# Nanobody designs against the DNA-binding helix-turn-helix protein from Providencia

Target, DNA-binding helix-turn-helix protein: MNNNHTISEIIGHKIKFIRERKKLPLQEVADAVGIDEMQQIRYEKGQSRIPIDKLKQYADYFGINMVTFFIFTEVEKKKIREHVKKTEKFIS
Starting nanobody, the first baseline: EVQLQASGGGLVQAGGSLRLSCAASRSISGPSIEGWYRQAPGKQRELVASISPNGRTYYPDSVKGRFAISRDNAENTVYLQMNSLKPEDTAVYYCNTFFYDLGDFWGQGTQVTVSS

Computed backbone of the complex, before any changes:
């Protein structure tokens, strides 16, 4: 069942997009935010949750507003809505 | 909108130096990474230098130690100092400012030609 990983996966894909768009290597971005290359790979693939403080470090490094990571496409919004719906059903 | 004007290219002998500059129509001290790219005929555009808002720089191995990027926010200008130039550095050089929500802003290219 998808949970908070859905948002981490979407944000991780955005981090990868910015890095590849700027043609920066994985190692350089990882070093810039103080993690090793394997952890950078895990974040970009959504295989680990991204702590809020780390997300701020990415935003500062890339020179973007942190809120930008939360501007979702319609496909992404659908994934998030399905996750919330499942969570609400479980609680009630 | 940001308008970028790159200058400083030219013909230089191998081992020589050039300094490229890129003037912006408005402040570039915002939260964006500034970069210099180059494109040789028949090749894809490649990153040769970047500088982040906090001043962290990056260079690929092909130019590391020879090129230095800097930014003067007071003059809205980004520079690329190129030393120990080699014939394989011959390319059109482009400056860039990337704003995630607005996209890339590119300068006009400036030709750098390094003769052997």
């Amino acid at each position: 069942m998808n949970n908070n990983h859905t948002i981490s996966e979407i944000i991780g894909h955005k981090i990868k997009f910015i890095r590849e768009r700027k043609k920066l290597p994985l190692q350089e971005v990882a070093d810039a935010v103080g993690i090793d290359e394997m952890q950078q790979i895990r974040y970009e693939k959504g295989q680990s949750r991204i702590p809020i403080d780390k997300l701020k470090q990415y935003a500062d490094y890339f020179g973007i507003n942190m809120v930008t990571f939360f501007i979702f496409t319609e496909v992404e919004k659908k994934k998030i809505r399905e996750h919330v719906k499942k969570t609400e059903k479980f609680i009630s | 909108e940001v308008q970028l004007q790159a200058s400083g290219g030219g013909l230089v002998q191998a081992g020589g130096s050039l300094r490229l500059s890129c003037a912006a129509s408005r402040s570039i001290s915002g939260p964006s990474i500034e970069g210099w790219y180059r494109q040789a005929p028949g090749k894809q555009r490649e990153l040769v230098a970047s500088i982040s808002p906090n001043g962290r720089t990056y260079y690929p191995d092909s130019v590391k130690g020879r090129f230095a990027i800097s930014r003067d926010n007071a003059e809205n200008t980004v520079y690329l100092q190129m030393n120990s130039l080699k014939p394989e550095d011959t390319a059109v050089y482009y400056c860039n400012t990337f704003f995630y929500d607005l996209g890339d802003f590119w300068g006009q290219g400036t030709q750098v030609t390094v003769s052997s």

Everything below about structure or binding comes from computed models of the complexes, judged at the binding interface, and none of it has been measured. Residues are numbered sequentially along each chain as shown.

1. The first design makes the change I33R in CDR1 of the nanobody. In the baseline, Ile33 sits against Lys22 and Phe62, both on helices of the target. Computed binding stays about level, so the baseline is kept. Arg33 gives up those two neighbours and turns to the target's Tyr61, lying against it and forming a hydrogen bond from its side chain to the Tyr61 backbone. The new polar contact probably makes up for the lost hydrophobic one, which would leave little net difference.

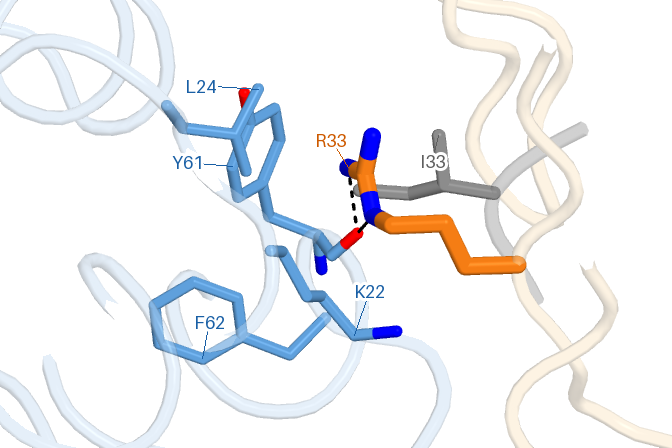
I33R in close-up, with the old side chain in gray, the new one in orange and target residues Lys22, Leu24, Tyr61 and Phe62 in blue. In every panel, a dashed line is a polar contact in that particular model; some don't hold up in repeat predictions, and the text doesn't count them.

2. The next design returns to Ile33 and carries D104Q in CDR3. Asp104 forms a salt bridge with Arg21, a basic residue on a target helix. The change leaves the predicted score much where it was, and the baseline is again retained. Gln104 has no charge to pair with arginine, but it still lies against Arg21 and its side chain hydrogen-bonds to the Arg21 backbone. Nearby, the backbone of Ile33 gains a hydrogen bond to Lys22 and Tyr37 moves against Lys22, while Tyr100 loses Ile64. A polar side chain that keeps hold of Arg21 may be enough here, even without the charge.

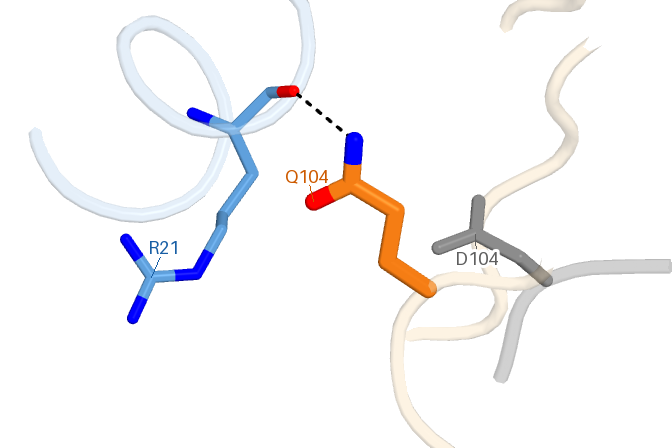
Close-up of D104Q beside target residue Arg21.

3. This design has one change in CDR2, S52L. Ser52 is a small polar residue resting against the target's Tyr61, an aromatic residue at the end of a helix. With leucine in its place, the design scores far below the baseline, which stays as it was. The model finds no placement of this variant that can be trusted, so there are no new contacts to read. The bulkier, branched side chain may not fit in the space that serine leaves, though the contacts cannot confirm it.

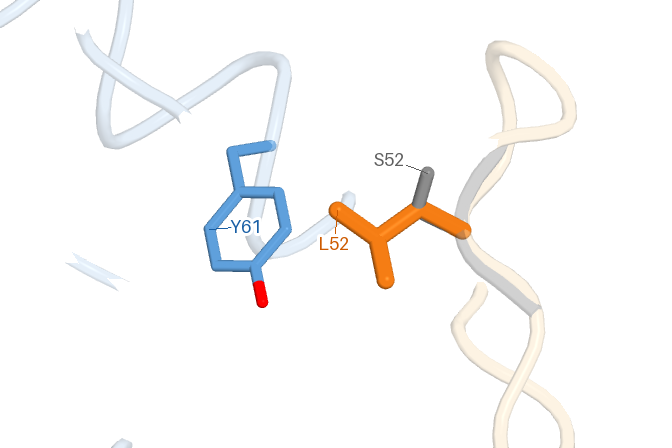
S52L near target residue Tyr61, with the variant laid onto the earlier design's pose.

4. Here the change is P53G, one position further along CDR2. Pro53 lies against Gly63, in a loop of the target. The modelled interface improves, and P53G becomes part of the baseline. Gly53 makes a backbone-to-backbone hydrogen bond with Tyr61, and its neighbour Asn54 now makes one with Asp60 and also rests against that residue. Tyr37 picks up Lys22, while Pro31 lets go of Gly63. Glycine is smaller and more flexible than proline, which probably lets this part of CDR2 settle closer to the target's backbone.

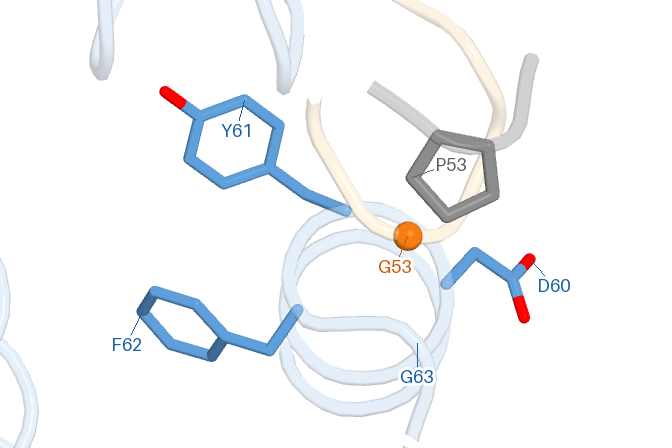
P53G in close-up, with target residues Asp60, Tyr61, Phe62 and Gly63.

5. Built on the baseline with Gly53, this design carries N54S. Asn54 is the residue that has just gained the backbone hydrogen bond to Asp60 and lies against it. Computed binding neither rises nor falls noticeably, and the baseline stands. Ser54 keeps no lasting contact with the target. Elsewhere, Ile33 gains Tyr61 and a backbone hydrogen bond with Phe62, and Phe98 reaches Ile64, while Arg56 loses Tyr61 and Tyr58 loses Leu24. The gains and losses around the site may roughly cancel.

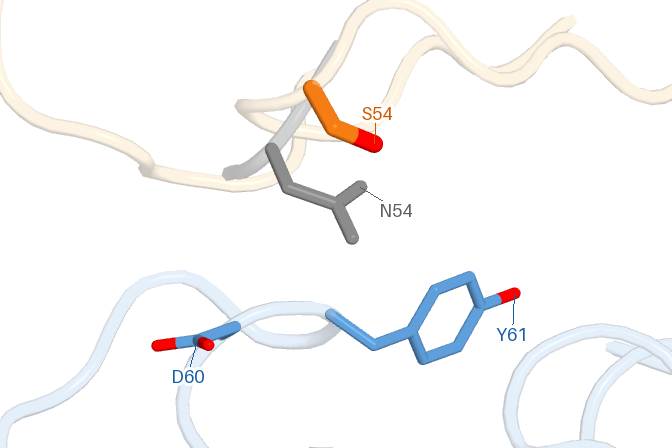
Close-up of N54S with target residues Asp60 and Tyr61.

6. The same position is changed again, this time to a long basic residue: N54K. The asparagine it replaces has the same contacts with Asp60 as before. In silico the design performs on a par with the baseline, which does not change. Lys54 holds no stable contact with the target, despite the acidic Asp60 nearby. Ile33 gains Tyr61, but Gly53 loses its backbone hydrogen bond to Tyr61, and Asp104 no longer lies against Arg21. The likely reading is that a positive charge is tolerated at this edge without being put to use.

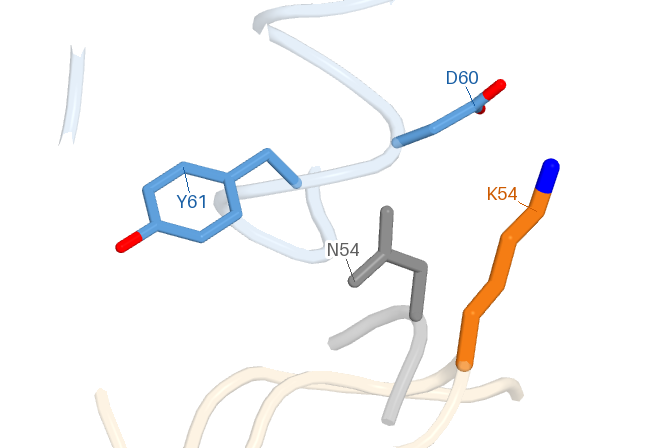
N54K in close-up, with target residues Asp60 and Tyr61.

7. This design goes back to position 52 with S52D, now alongside Gly53. Ser52 still rests against Tyr61. The change sharply lowers computed binding, and the baseline keeps its serine. No dependable pose emerges for the variant, so what Asp52 would touch is unknown. One plausible cause is that a negative charge is poorly suited to a position facing an aromatic ring.

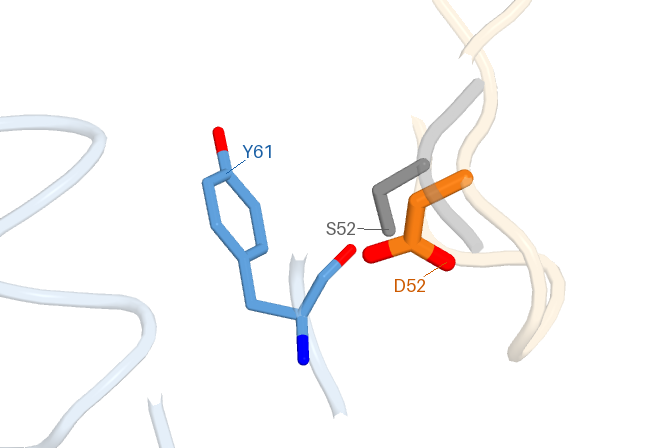
S52D near target residue Tyr61, with the variant laid onto the earlier design's pose.

8. The change in this design is R56H, also in CDR2. Arg56 forms a salt bridge with Glu28 and lies against Ala32 and Tyr61, so it links two parts of the target's helical surface. The design underperforms in silico by a wide margin, and Arg56 remains in the baseline. His56 keeps its contact with Tyr61 but loses both Glu28 and Ala32. Histidine is shorter than arginine and usually uncharged at neutral pH, so the missing charge pair with Glu28 is the likeliest cause.

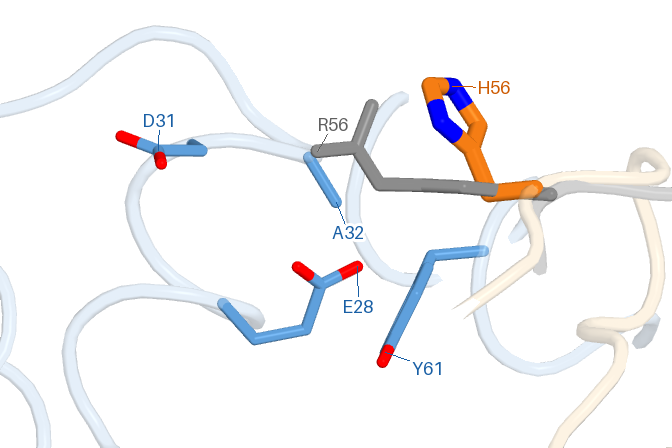
Close-up of R56H with target residues Glu28, Asp31, Ala32 and Tyr61.

9. Asn54 is replaced once more, by its acidic counterpart: N54D. In the baseline, Asn54 has its backbone hydrogen bond to Asp60 and rests against the same residue. The modelled interface deteriorates, and the baseline is left alone. Asp54 makes only faint contact with Asp60 and Tyr61, and the backbone hydrogen bond is gone. Two acidic residues facing each other probably repel, a problem that neither serine nor lysine brings to this position.

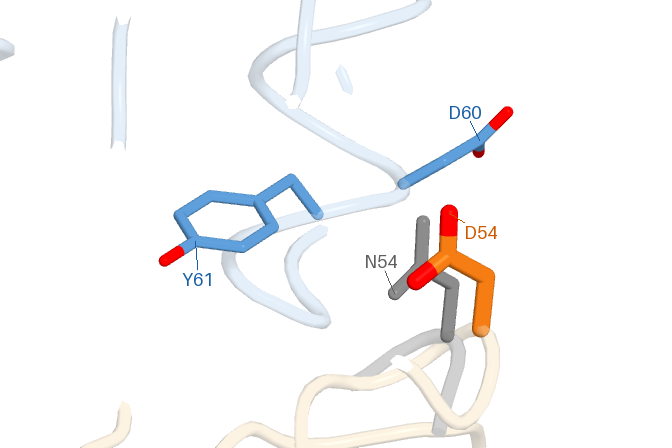
N54D in close-up, with target residues Asp60 and Tyr61.

10. Position 52 now receives a long, flexible hydrophobic residue, S52M. The serine touches only Tyr61. This design outperforms the baseline in silico, so Met52 is carried forward together with Gly53. Met52 reaches Leu24, Tyr61 and Phe62, a largely hydrophobic patch. Pro31 returns to Gly63 and Asn54 adds Tyr61, while Tyr37 loses Lys22, Leu47 loses Leu24 and Asp104 no longer lies against Arg21. Methionine is unbranched and flexible, which may let it fill this space where leucine does not. The comparison is imperfect, because leucine was tried when Pro53 was still present.

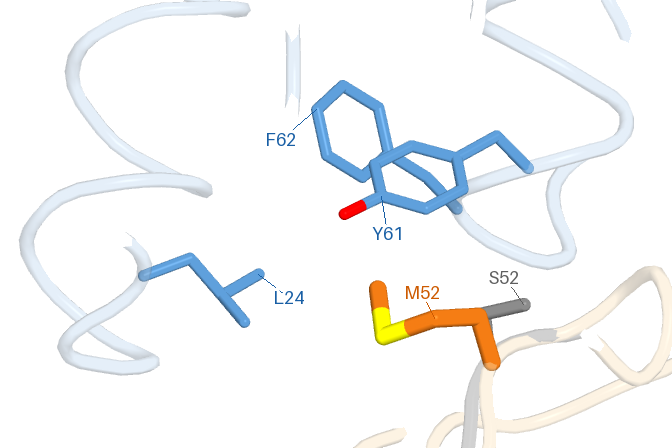
Close-up of S52M with target residues Leu24, Tyr61 and Phe62.

11. This design takes the baseline with Met52 and Gly53 and adds T57I at the far end of CDR2. Thr57 is on the fringe of the interface, with only a marginal contact to Glu28. Computed binding goes up, and Ile57 joins the baseline. Its own contact with Glu28 is just as slight as threonine's. The visible differences are elsewhere: Tyr37 lies against Lys22 again, and Leu47 against Leu24. The direct contacts therefore do not explain the gain. A more hydrophobic residue may help indirectly, by steadying the nanobody around it, but that is only a guess.

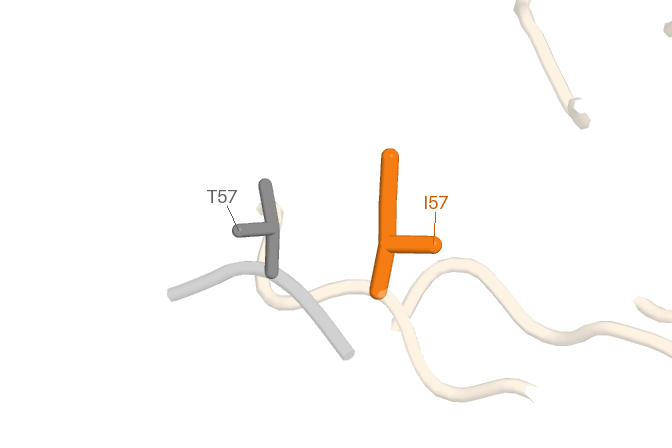
Close-up of T57I, where no target residue is close enough to be drawn.

12. Arg56 is changed again, to a hydrophobic residue, in R56I. The arginine still holds its salt bridge with Glu28 and its contacts with Ala32 and Tyr61. The design falls far below the baseline, and the arginine stays. The model gives no reliable position for the variant, so no contacts can be listed for Ile56. As with histidine, the likely loss is the charge pairing with Glu28, which isoleucine cannot provide.

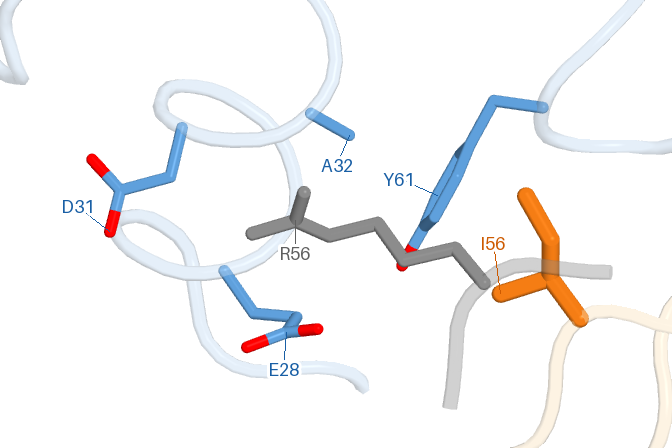
R56I in close-up, with target residues Glu28, Asp31, Ala32 and Tyr61.

13. Y58F removes a single hydroxyl group from a CDR2 side chain. Tyr58 lies against Leu24 and Pro25 in a target loop and against Glu28 on the helix that follows. The score barely moves, and the baseline keeps its tyrosine. Phe58 touches the same three residues. The aromatic ring seems to do most of the work here, with the hydroxyl adding little.

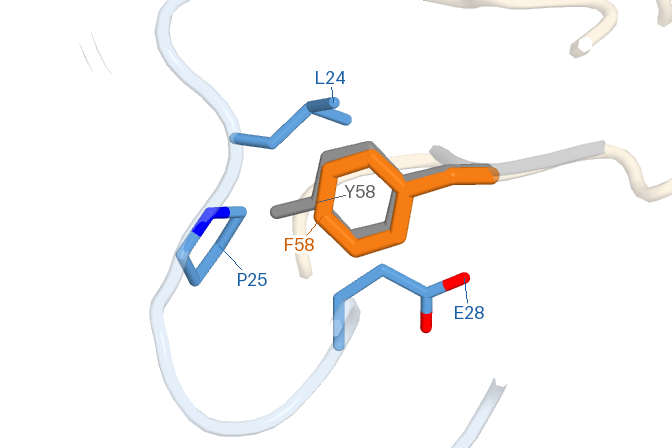
Close-up of Y58F with target residues Leu24, Pro25 and Glu28.

14. Another change at position 54 follows, N54T. In the current baseline, Asn54 has its backbone hydrogen bond to Asp60 and lies against both Asp60 and Tyr61. The design scores below the baseline, so asparagine remains. Thr54 keeps the hydrogen bond and the contact with Asp60, and loses only Tyr61. That small loss may contribute, but it is a weak explanation, since serine made no lasting contact at all and still held level in the earlier baseline.

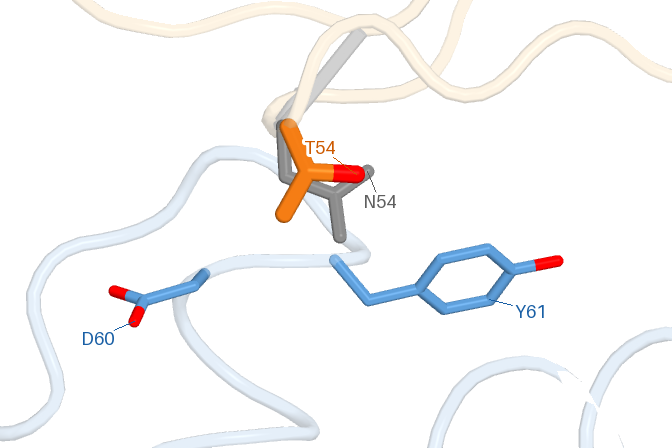
N54T in close-up, with target residues Asp60 and Tyr61.

15. This design places a large aromatic residue in CDR3 through D104F. Asp104 now forms salt bridges with both Arg21 and Lys22. The modelled interface becomes worse, and the aspartate is kept. Phe104 lies against the same two basic residues, but it cannot pair with their charges. Phe98 loses its contacts with both, and Pro31 loses Gly63. In return, Arg56 gains Asp31 and Tyr100 gains a hydrogen bond to Lys14. The likely problem is a bulky nonpolar side chain in a place that suits a polar one, which also fits the level result with glutamine.

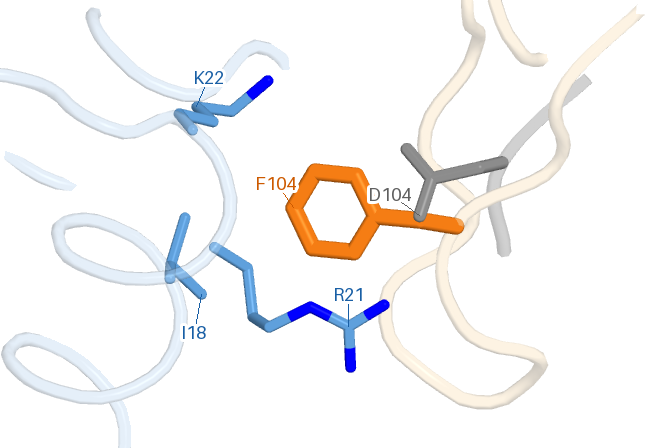
Close-up of D104F with target residues Ile18, Arg21 and Lys22.

16. F98W exchanges one CDR3 aromatic for a larger one. Phe98 rests against Arg21 and Lys22. No clear difference in predicted binding follows, and the baseline is unchanged. Trp98 keeps Lys22 and swaps Arg21 for Ile18. Either aromatic side chain probably serves on this surface, and the extra size brings no visible benefit.

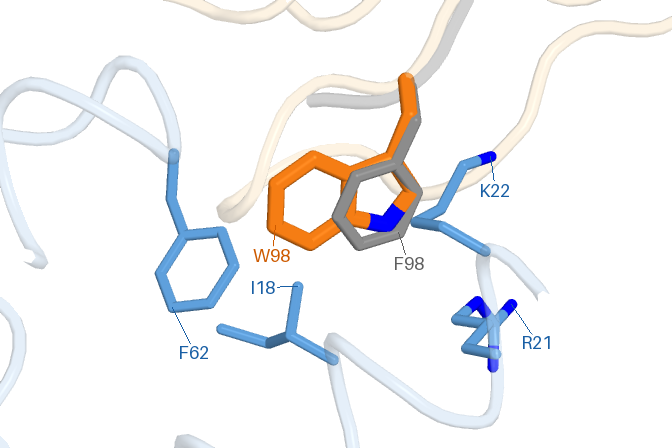
F98W in close-up, with target residues Ile18, Arg21, Lys22 and Phe62.

17. At position 57, the design carries I57L. Ile57 makes only its marginal contact with Glu28. The two versions come out nearly equal in silico, and isoleucine stays in the baseline. Leu57 touches Glu28 just as lightly. The two side chains are similar in size and equally hydrophobic, which probably accounts for the level result.

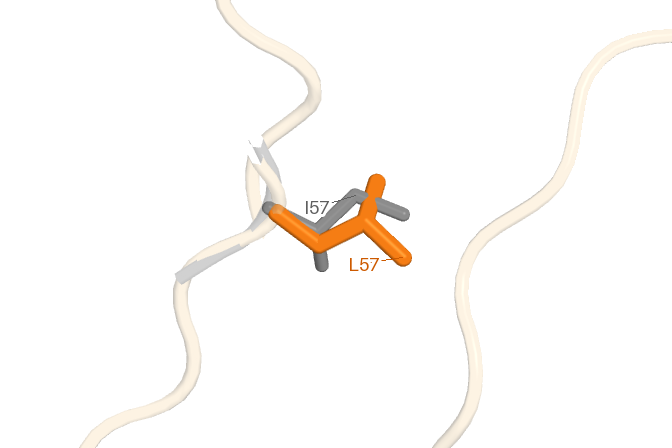
Close-up of I57L, where no target residue is close enough to be drawn.

18. R56L puts leucine where the baseline has its arginine, which is still bridged to Glu28 and resting against Ala32 and Tyr61. Computed binding drops steeply, and the baseline keeps Arg56. Once more there is no pose firm enough to show what the new side chain does. Leucine, like isoleucine, has no charge to offer Glu28, and that is again the probable cause.

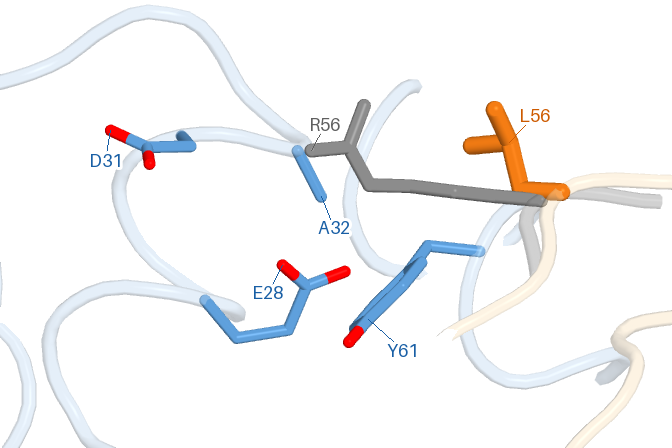
R56L near target residues Glu28, Asp31, Ala32 and Tyr61, with the variant laid onto the earlier design's pose.

The best design overall is the baseline that carries S52M, P53G and T57I together. It scores far above the starting nanobody, and its modelled interface is a confident one.

Best design: EVQLQASGGGLVQAGGSLRLSCAASRSISGPSIEGWYRQAPGKQRELVASIMGNGRIYYPDSVKGRFAISRDNAENTVYLQMNSLKPEDTAVYYCNTFFYDLGDFWGQGTQVTVSS

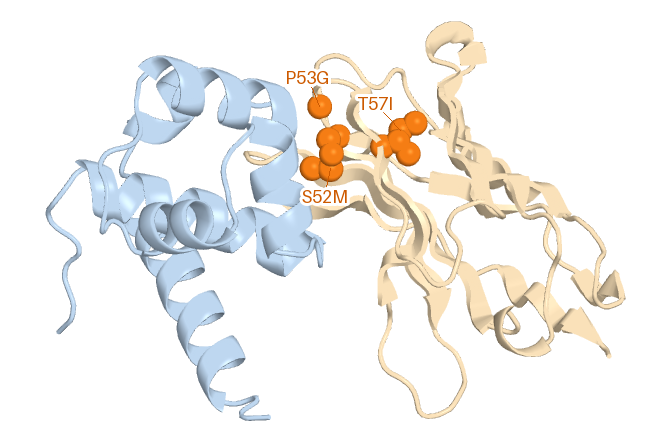
The whole final complex, with the target in pale blue, the nanobody in pale orange and the side chains that differ from the start as orange spheres.

## What this target wants from a binder

The predictions favor a CDR2 that does much of the work. Position 56 has the clearest demand: arginine, facing Glu28, with Ala32 and Tyr61 alongside. Histidine, isoleucine and leucine all cost a great deal there, so the positive charge appears to be worth protecting.

Position 52 favors methionine, which reaches Leu24 and Tyr61. Being hydrophobic is not enough, since leucine does very badly, although it was tried beside Pro53 rather than Gly53. Aspartate is best avoided. At position 53, glycine is preferred over proline, probably because it lets the loop's backbone bond with the target.

Position 54 is more forgiving but harder to read. Asparagine, serine and lysine come out level, while aspartate and threonine lower the score. Keeping acidic residues away from Asp60 is sensible; the threonine result has no firm explanation. Position 57 favors isoleucine or leucine over threonine, for reasons its contacts do not show.

Position 58 needs an aromatic ring against Leu24, Pro25 and Glu28, and tyrosine and phenylalanine serve equally well. Position 98 likewise accepts phenylalanine or tryptophan near Lys22. Position 104, beside the basic Arg21 and Lys22, suits aspartate. Glutamine holds level in the starting design, but phenylalanine does not suit the later one. Position 33 tolerates both isoleucine and arginine in the starting design.

Tyr37, Leu47 and Tyr100 of the nanobody also touch the target in the final model. Tyr100 lies against Ile18, Ile64, Thr68 and Glu76, and hydrogen-bonds to Glu76. No change was tried at these three positions, so their importance is suggested by their contacts alone.